The target was Protein ElaA from Xenorhabdus budapestensis, and the starting design was a 68-residue minibinder with two helices.

Target sequence: MELTWEYLESKHIDTEKFYKIFSLRNQVFIVEQSCPYQDLDGLDLEKDTLHVVGSKGKKIIAYARILQAYKSSKQIVVGRIIIDPSVRGAKLGHKLMENVISFIERSYPESPIFLSAQAHLQSFYAKHGFQAVSEVYLEDNIPHIGMLRGINSNWS

Starting design: SLSPEEAYDKRYKLDYNLLYKVAKKRFEKEHPELSKKEIKREARKEARKYAKEYLRAFKKFVEEAANQ

Folding the sequences together gives this model.
Amino acid sequence: MELTWEYLESKHIDTEKFYKIFSLRNQVFIVEQSCPYQDLDGLDLEKDTLHVVGSKGKKIIAYARILQAYKSSKQIVVGRIIIDPSVRGAKLGHKLMENVISFIERSYPESPIFLSAQAHLQSFYAKHGFQAVSEVYLEDNIPHIGMLRGINSNWS
Amino acid sequence: SLSPEEAYDKRYKLDYNLLYKVAKKRFEKEHPELSKKEIKREARKEARKYAKEYLRAFKKFVEEAANQ
Repeated sequence: MELTWEYLESKHIDTEKFYKIFSLRNQVFIVEQSCPYQDLDGLDLEKDTLHVVGSKGKKIIAYARILQAYKSSKQIVVGRIIIDPSVRGAKLGHKLMENVISFIERSYPESPIFLSAQAHLQSFYAKHGFQAVSEVYLEDNIPHIGMLRGINSNWS
Repeated sequence: SLSPEEAYDKRYKLDYNLLYKVAKKRFEKEHPELSKKEIKREARKEARKYAKEYLRAFKKFVEEAANQ
């Protein structure tokens, strides 16, 4: 499956595209959390926030959010990593991570990348150069682990 | 493209349906003493409550985005 990839600041996203993005995020998080927590955390409109969107036609298939100055750290934070549940199993998660990492390396070559992974996905992120940097912790009652990329390859 | 009102309606309906399915399954598991009718009623109440909250947050977000 070939997707069209976009890297969008919030000011370049119209109401329809935000509806599609947040509908996909809610669909995944409402089902996975089994609990109605608010997905909108106030960071989606920050000036430096980027929305990575992989689409086929008008349908958003893949999504991730890039935060550039999260919590005053110098690391880039990636979150809200989602493949549409109807098309999972086509290795689109690897393609999403490849696109996200490639963009960050071109745009911010000196910055490490952080994400809070569901613990069962550690080996998936490890294939993309991430290493665990925390103990397992609970986030909304689901095990997570902090993972960092850029410790080894981007220092040379 | 969608008007804000169309997006609001679609967002509410989508969120409500997802919230209802999740709440119904949870009530069935946690409250085996409740009848099917009672479970559906409680699940609908929860779904309406949170779909309204999600819609309110989404409207605020759309308004803020329009001012960028």

The binder's first helix lay along a target helix, with Lys10 and Arg11 against the target's Tyr19, Asp15 hydrogen bonded to its Asn26, and Leu18, Leu19 and Val22 around its Ile30. The second helix set Tyr50 and Tyr54 against a target loop, and Phe58 and Phe61 against the target's Phe22. At the binder's ends, Leu2 met the target's Glu16 and Tyr19, while Gln68 hydrogen bonded to its Ser10, Lys11 and Leu45.

All structures and binding outcomes here were computed, not measured. Each step changed the best design so far, called the parent, and was compared with it.

## Step 1: Phe61→Tyr and Gln68→Glu

Together, Phe61→Tyr and Gln68→Glu made the binder stick less tightly in the prediction. Phe61 had rested among the target's Phe18, Phe22, Asp44 and Leu45. Tyrosine brought a hydroxyl to that largely oily patch, while glutamate removed Gln68's side-chain hydrogen-bond donor. The variant could not be placed reliably, and either change could have been responsible.

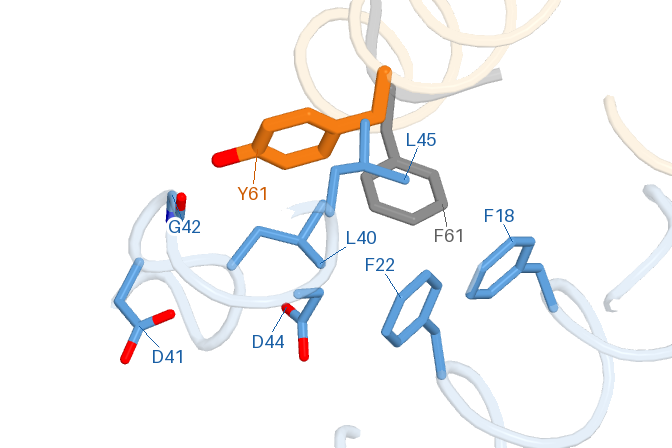
Phe61→Tyr overlaid on the parent's pose near the target's Phe18, Phe22 and Leu45, with the old side chain gray, the new one orange and target residues blue. Dashes in these pictures mark polar contacts in a single prediction; a bond that most other predictions lack is treated as absent in the text.

## Step 2: Leu19→Phe and Tyr50→Phe

The variant with Leu19→Phe and Tyr50→Phe was a weaker predicted binder than the parent. Both original residues had touched the target's Pro36, and Leu19 also its Ile30. Two phenyl rings might have crowded each other there, but no dependable pose emerged to show it.

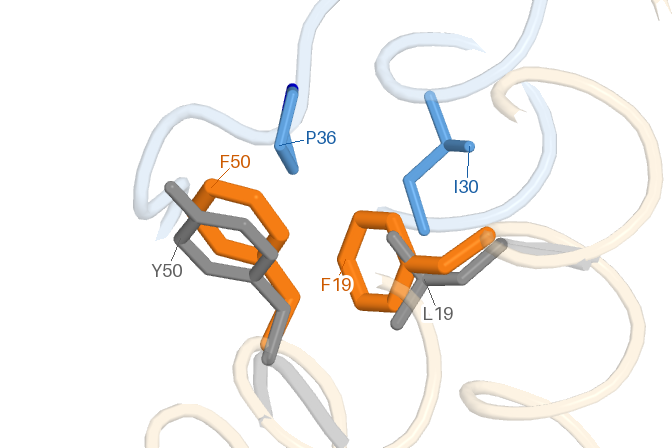
Leu19→Phe and Tyr50→Phe overlaid on the parent's pose by the target's Ile30 and Pro36.

## Step 3: Tyr50→Asp

With Tyr50→Asp, the modelled grip on the target loosened. A short, charged side chain replaced the ring that had covered the target's Pro36. Losing that packing may have mattered in this parent, although the variant's position was uncertain.

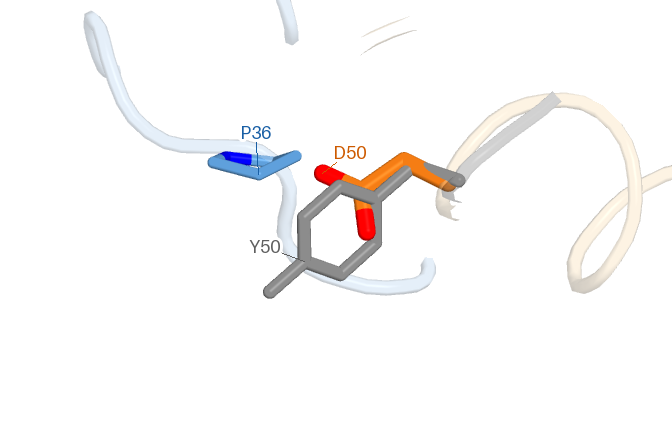
Tyr50→Asp overlaid on the parent's pose beside the target's Pro36.

## Step 4: Arg11→Ile and Tyr50→Asp

Arg11→Ile with Tyr50→Asp produced much tighter predicted binding. Ile11 packed against the target's Tyr19, as arginine had, while Asp50 made no lasting contact. Elsewhere, the binder's Phe61 reached the target's Leu40, Tyr54 left the target's Tyr37, and Gln68 lost its bond to the target's Leu45.

Since Tyr50→Asp alone had been unfavorable, the gain pointed to Ile11. A compact hydrophobic side chain probably suited the aromatic surface better than a flexible, charged one. Both changes were carried forward.

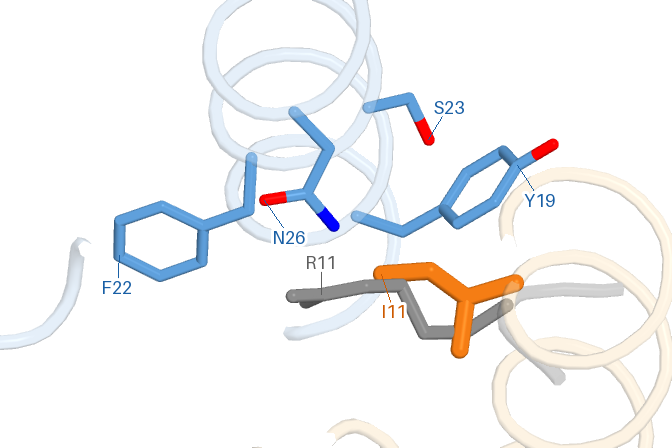
Arg11→Ile near the target's Tyr19, Phe22, Ser23 and Asn26.

## Step 5: Phe61→Arg

For Phe61→Arg, predicted affinity fell sharply, and the model found no convincing placement. The ring had contacted the target's Phe18, Phe22, Leu40, Asp44 and Leu45. Arginine could in principle pair with that aspartate, but the surrounding nonpolar residues were probably a poor home for a charge.

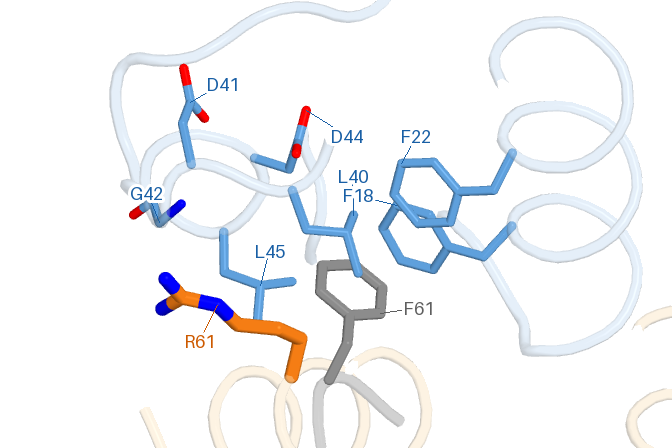
Phe61→Arg overlaid on the parent's pose among the target's Phe18, Phe22, Leu40, Asp44 and Leu45.

## Step 6: Leu2→Ser

Leu2→Ser left the binder sticking far less tightly in the model. From the N-terminal loop, leucine had packed against the target's Glu16 and Tyr19 and made a backbone hydrogen bond to Glu16. Serine held none of these contacts, suggesting that the larger side chain had pinned the loop where its backbone could bond.

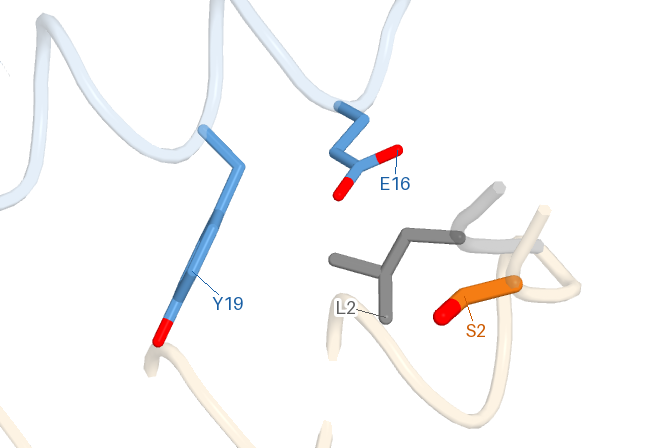
Leu2→Ser beside the target's Glu16 and Tyr19.

## Step 7: Leu19→Phe

The Leu19→Phe variant was predicted to be a stronger binder than the parent. Leucine had by now touched only the target's Ile30, whereas the ring spanned Ile30 and Pro36. The binder's Tyr54 left the target's Ile30, gaining a hydrogen bond to its Asn26 and contact with its Leu40. The binder's Phe58 and Phe61 lost the target's Tyr19 and Leu40, respectively.

Phe19 plausibly took over the packing on Pro36 that Tyr50 had once supplied. The contrast with step 2, where binder positions 11 and 50 differed, suggested that context mattered. This variant became the parent.

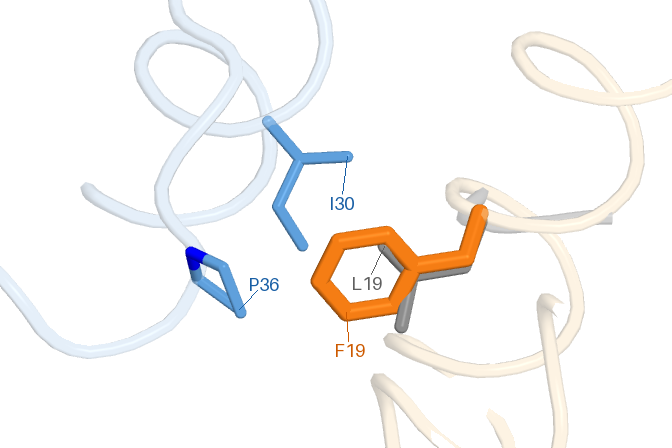
Leu19→Phe against the target's Ile30 and Pro36.

## Step 8: Leu18→Val and Val22→Ile

With Leu18→Val and Val22→Ile, the computed grip loosened greatly and the pose became unreliable. Leu18 had lain against the target's Asn26, Gln27 and Ile30, and Val22 against that same isoleucine. Shortening one side chain and lengthening the other may have spoiled a close fit, though their effects could not be separated.

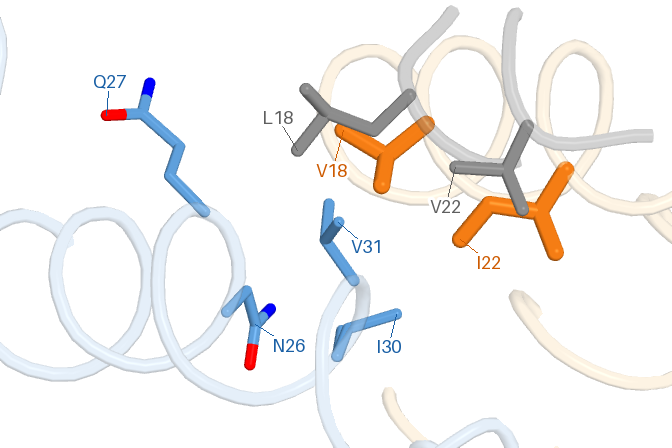
Leu18→Val and Val22→Ile near the target's Asn26, Gln27, Ile30 and Val31.

## Step 9: Leu18→Phe

Leu18→Phe gave much weaker predicted binding. The ring kept the target's Gln27 and Ile30 but lost its Asn26, and the binder's distant Gln68 shifted its packing from the target's Ser10 and Lys11 to its Leu45. A bulky, rigid ring perhaps fitted less well than leucine and nudged the whole binder.

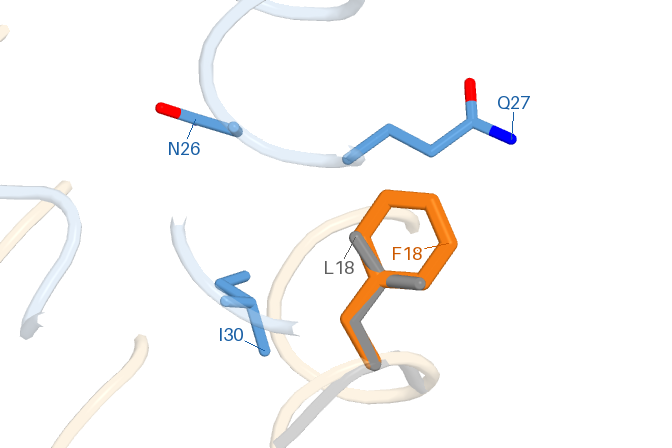
Leu18→Phe by the target's Asn26, Gln27 and Ile30.

## Step 10: Phe61→Tyr and Glu64→Asp

Phe61→Tyr with Glu64→Asp lowered the expected affinity. Tyr61 hydrogen bonded to the target's Asp44 and the backbone of its Asp41 and Gly42, and touched its Leu40, but gave up its Phe18 and Leu45. Binder position 64 only grazed the target's Leu45 before and after. Among other shifts, the binder's Leu2 lost its backbone bond to the target's Glu16.

The new hydrogen bonds may not have repaid the lost packing and the cost of stripping water from polar groups. However, Tyr61 was never tested alone.

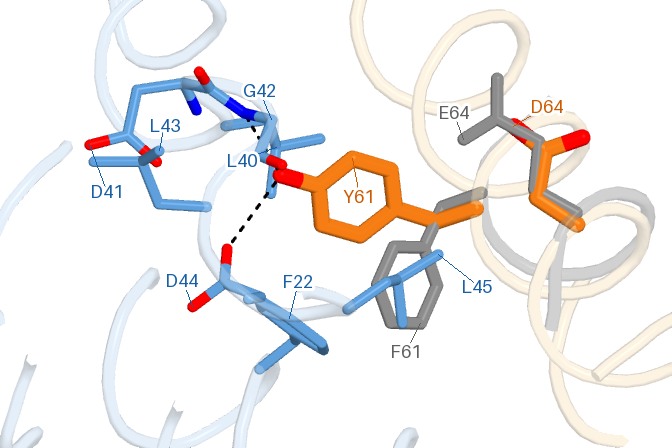
Phe61→Tyr and Glu64→Asp near the target's Phe22 and its loop from Leu40 to Leu45.

## Step 11: Ala7→Lys and Tyr54→Asp

Ala7→Lys and Tyr54→Asp made the modelled binder stick much less tightly, with no trustworthy pose. Ala7 had only brushed the target's Thr15 and Tyr19, whereas Tyr54 had bonded to its Asn26 and packed against its Pro36 and Leu40. Aspartate lacks the reach and ring surface to do both, making it the likelier cause, though crowding by lysine remained possible.

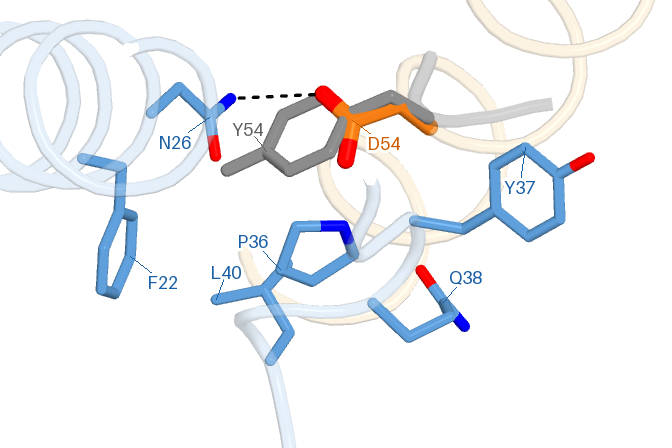
Tyr54→Asp near the target's Phe22, Asn26, Pro36 and Leu40.

## Step 12: Ile11→Gln and Ala57→Gly

The variant with Ile11→Gln and Ala57→Gly was a far weaker predicted binder than the parent and could not be positioned with confidence. Ile11 had been packing against the target's Tyr19 and Phe22, while Ala57 scarcely reached its Leu40. Glutamine put a polar amide by those rings and glycine tends to destabilize helices, so both may have contributed.

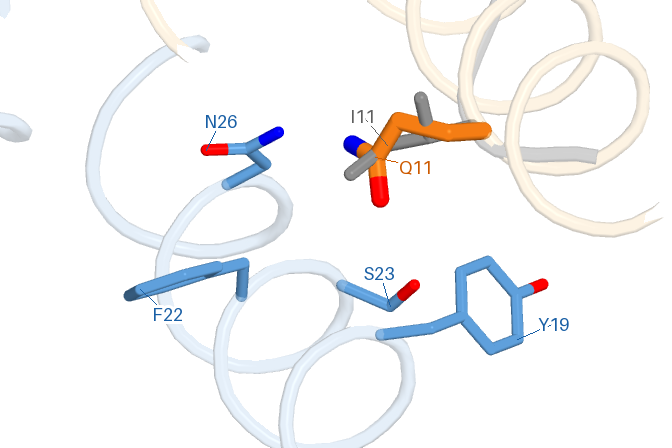
Ile11→Gln overlaid on the parent's pose near the target's Tyr19 and Phe22.

## Step 13: Lys10→Gln

With Lys10→Gln, the predicted grip loosened markedly. Glutamine kept lysine's packing against the target's Tyr19 and added a hydrogen bond to it. The binder's Ala7 and Phe58 also gained contact with that tyrosine, and its Val62 with the target's Thr15. These contacts did not explain the loss, though the missing positive charge may have mattered.

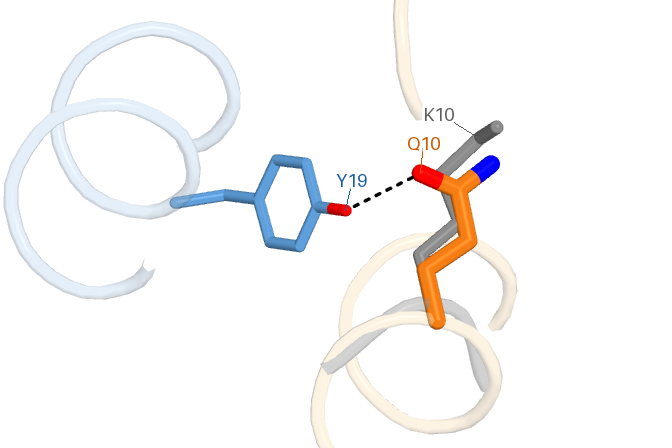
Lys10→Gln beside the target's Tyr19.

## Step 14: Leu2→Tyr and Gln68→Glu

Leu2→Tyr with Gln68→Glu produced far weaker computed binding. Tyr2 still packed against the target's Glu16 and Tyr19 but lacked the backbone hydrogen bond. Glu68 kept a bond to the side chain of the target's Ser10, yet lost the bond to its backbone and the packing on Ser10 and Lys11. Both ends of the binder seemed less well anchored, so neither change could be singled out.

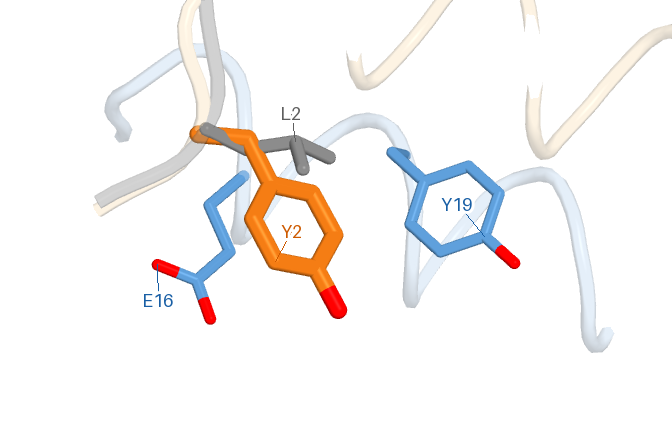
Leu2→Tyr beside the target's Glu16 and Tyr19.

## Step 15: Glu53→Tyr

For Glu53→Tyr, predicted affinity stayed about level. Glutamate had hardly reached the target's Tyr37, and the new ring packed against it, while the binder's Gln68 lost contact with the target's Lys11. Extra packing at this edge apparently added little, and the parent was retained.

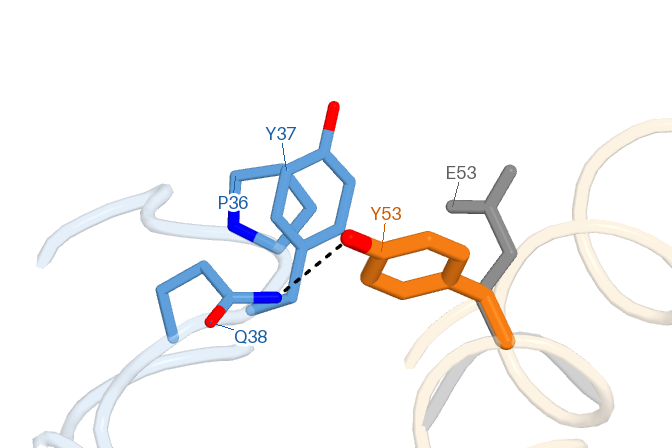
Glu53→Tyr near the target's Pro36, Tyr37 and Gln38.

## Step 16: Asp15→Gln and Ala57→Ser

Asp15→Gln and Ala57→Ser left the binder sticking far less tightly in the prediction, with its placement in doubt. Asp15 had hydrogen bonded to the target's Asn26 and touched its Ile30. A longer, neutral side chain may have disturbed that bond, although serine at position 57, near the target's Leu40, could also have weakened the binder's helix.

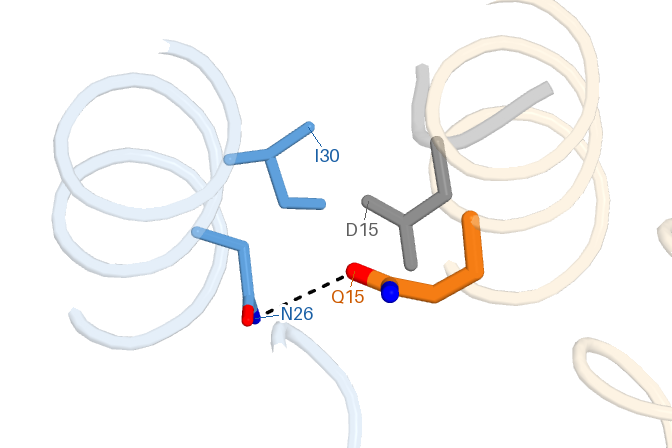
Asp15→Gln by the target's Asn26 and Ile30.

## Step 17: Ile11→Asp

The Ile11→Asp variant was predicted to be a much weaker binder than the parent, and no reliable pose was found. A carboxylate replaced the hydrocarbon that had lain against the target's Tyr19 and Phe22. Along with the arginine and glutamine variants, this suggested a preference for a nonpolar side chain here.

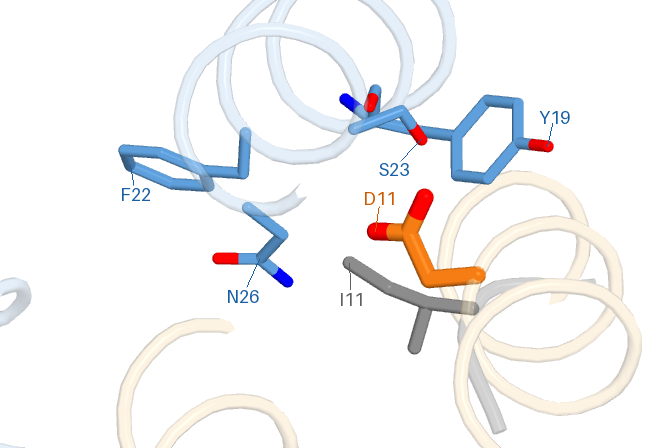
Ile11→Asp overlaid on the parent's pose near the target's Tyr19 and Phe22.

## The final design and what the predictions favored

The best design came from step 7 and carried Arg11→Ile, Leu19→Phe and Tyr50→Asp. It was predicted to bind far better than the starting design, with a confidently modelled interface.

Final design: SLSPEEAYDKIYKLDYNLFYKVAKKRFEKEHPELSKKEIKREARKEARKDAKEYLRAFKKFVEEAANQ

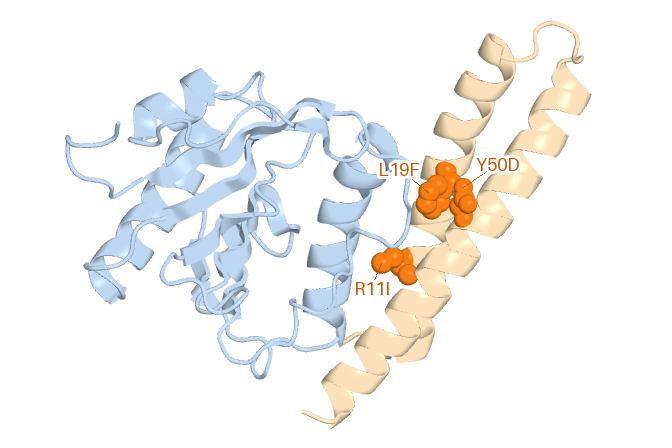
The final complex, with the target pale blue, the binder pale orange and the side chains that differ from the start as orange spheres.

The predictions favored nonpolar cover for the target's Phe18, Tyr19 and Phe22, supplied by the binder's Ile11, Phe58 and Phe61. Around the target's Ile30 and Pro36, they favored a ring at binder position 19 but leucine at 18. Position 50 tolerated aspartate once Ile11 was present, and a ring at 53 added little.

The best design also held the target's Asn26 through Asp15 and Tyr54, and its ends through Leu2 and Gln68. Of these, only Leu2 was changed alone, so the case for keeping the others was less direct. Lysine was favored over glutamine at position 10.

The predictions argued against charge at binder positions 11 and 61, extra bulk at 18 and a small polar residue at 2. Added hydrogen bonds did not by themselves signal stronger predicted binding.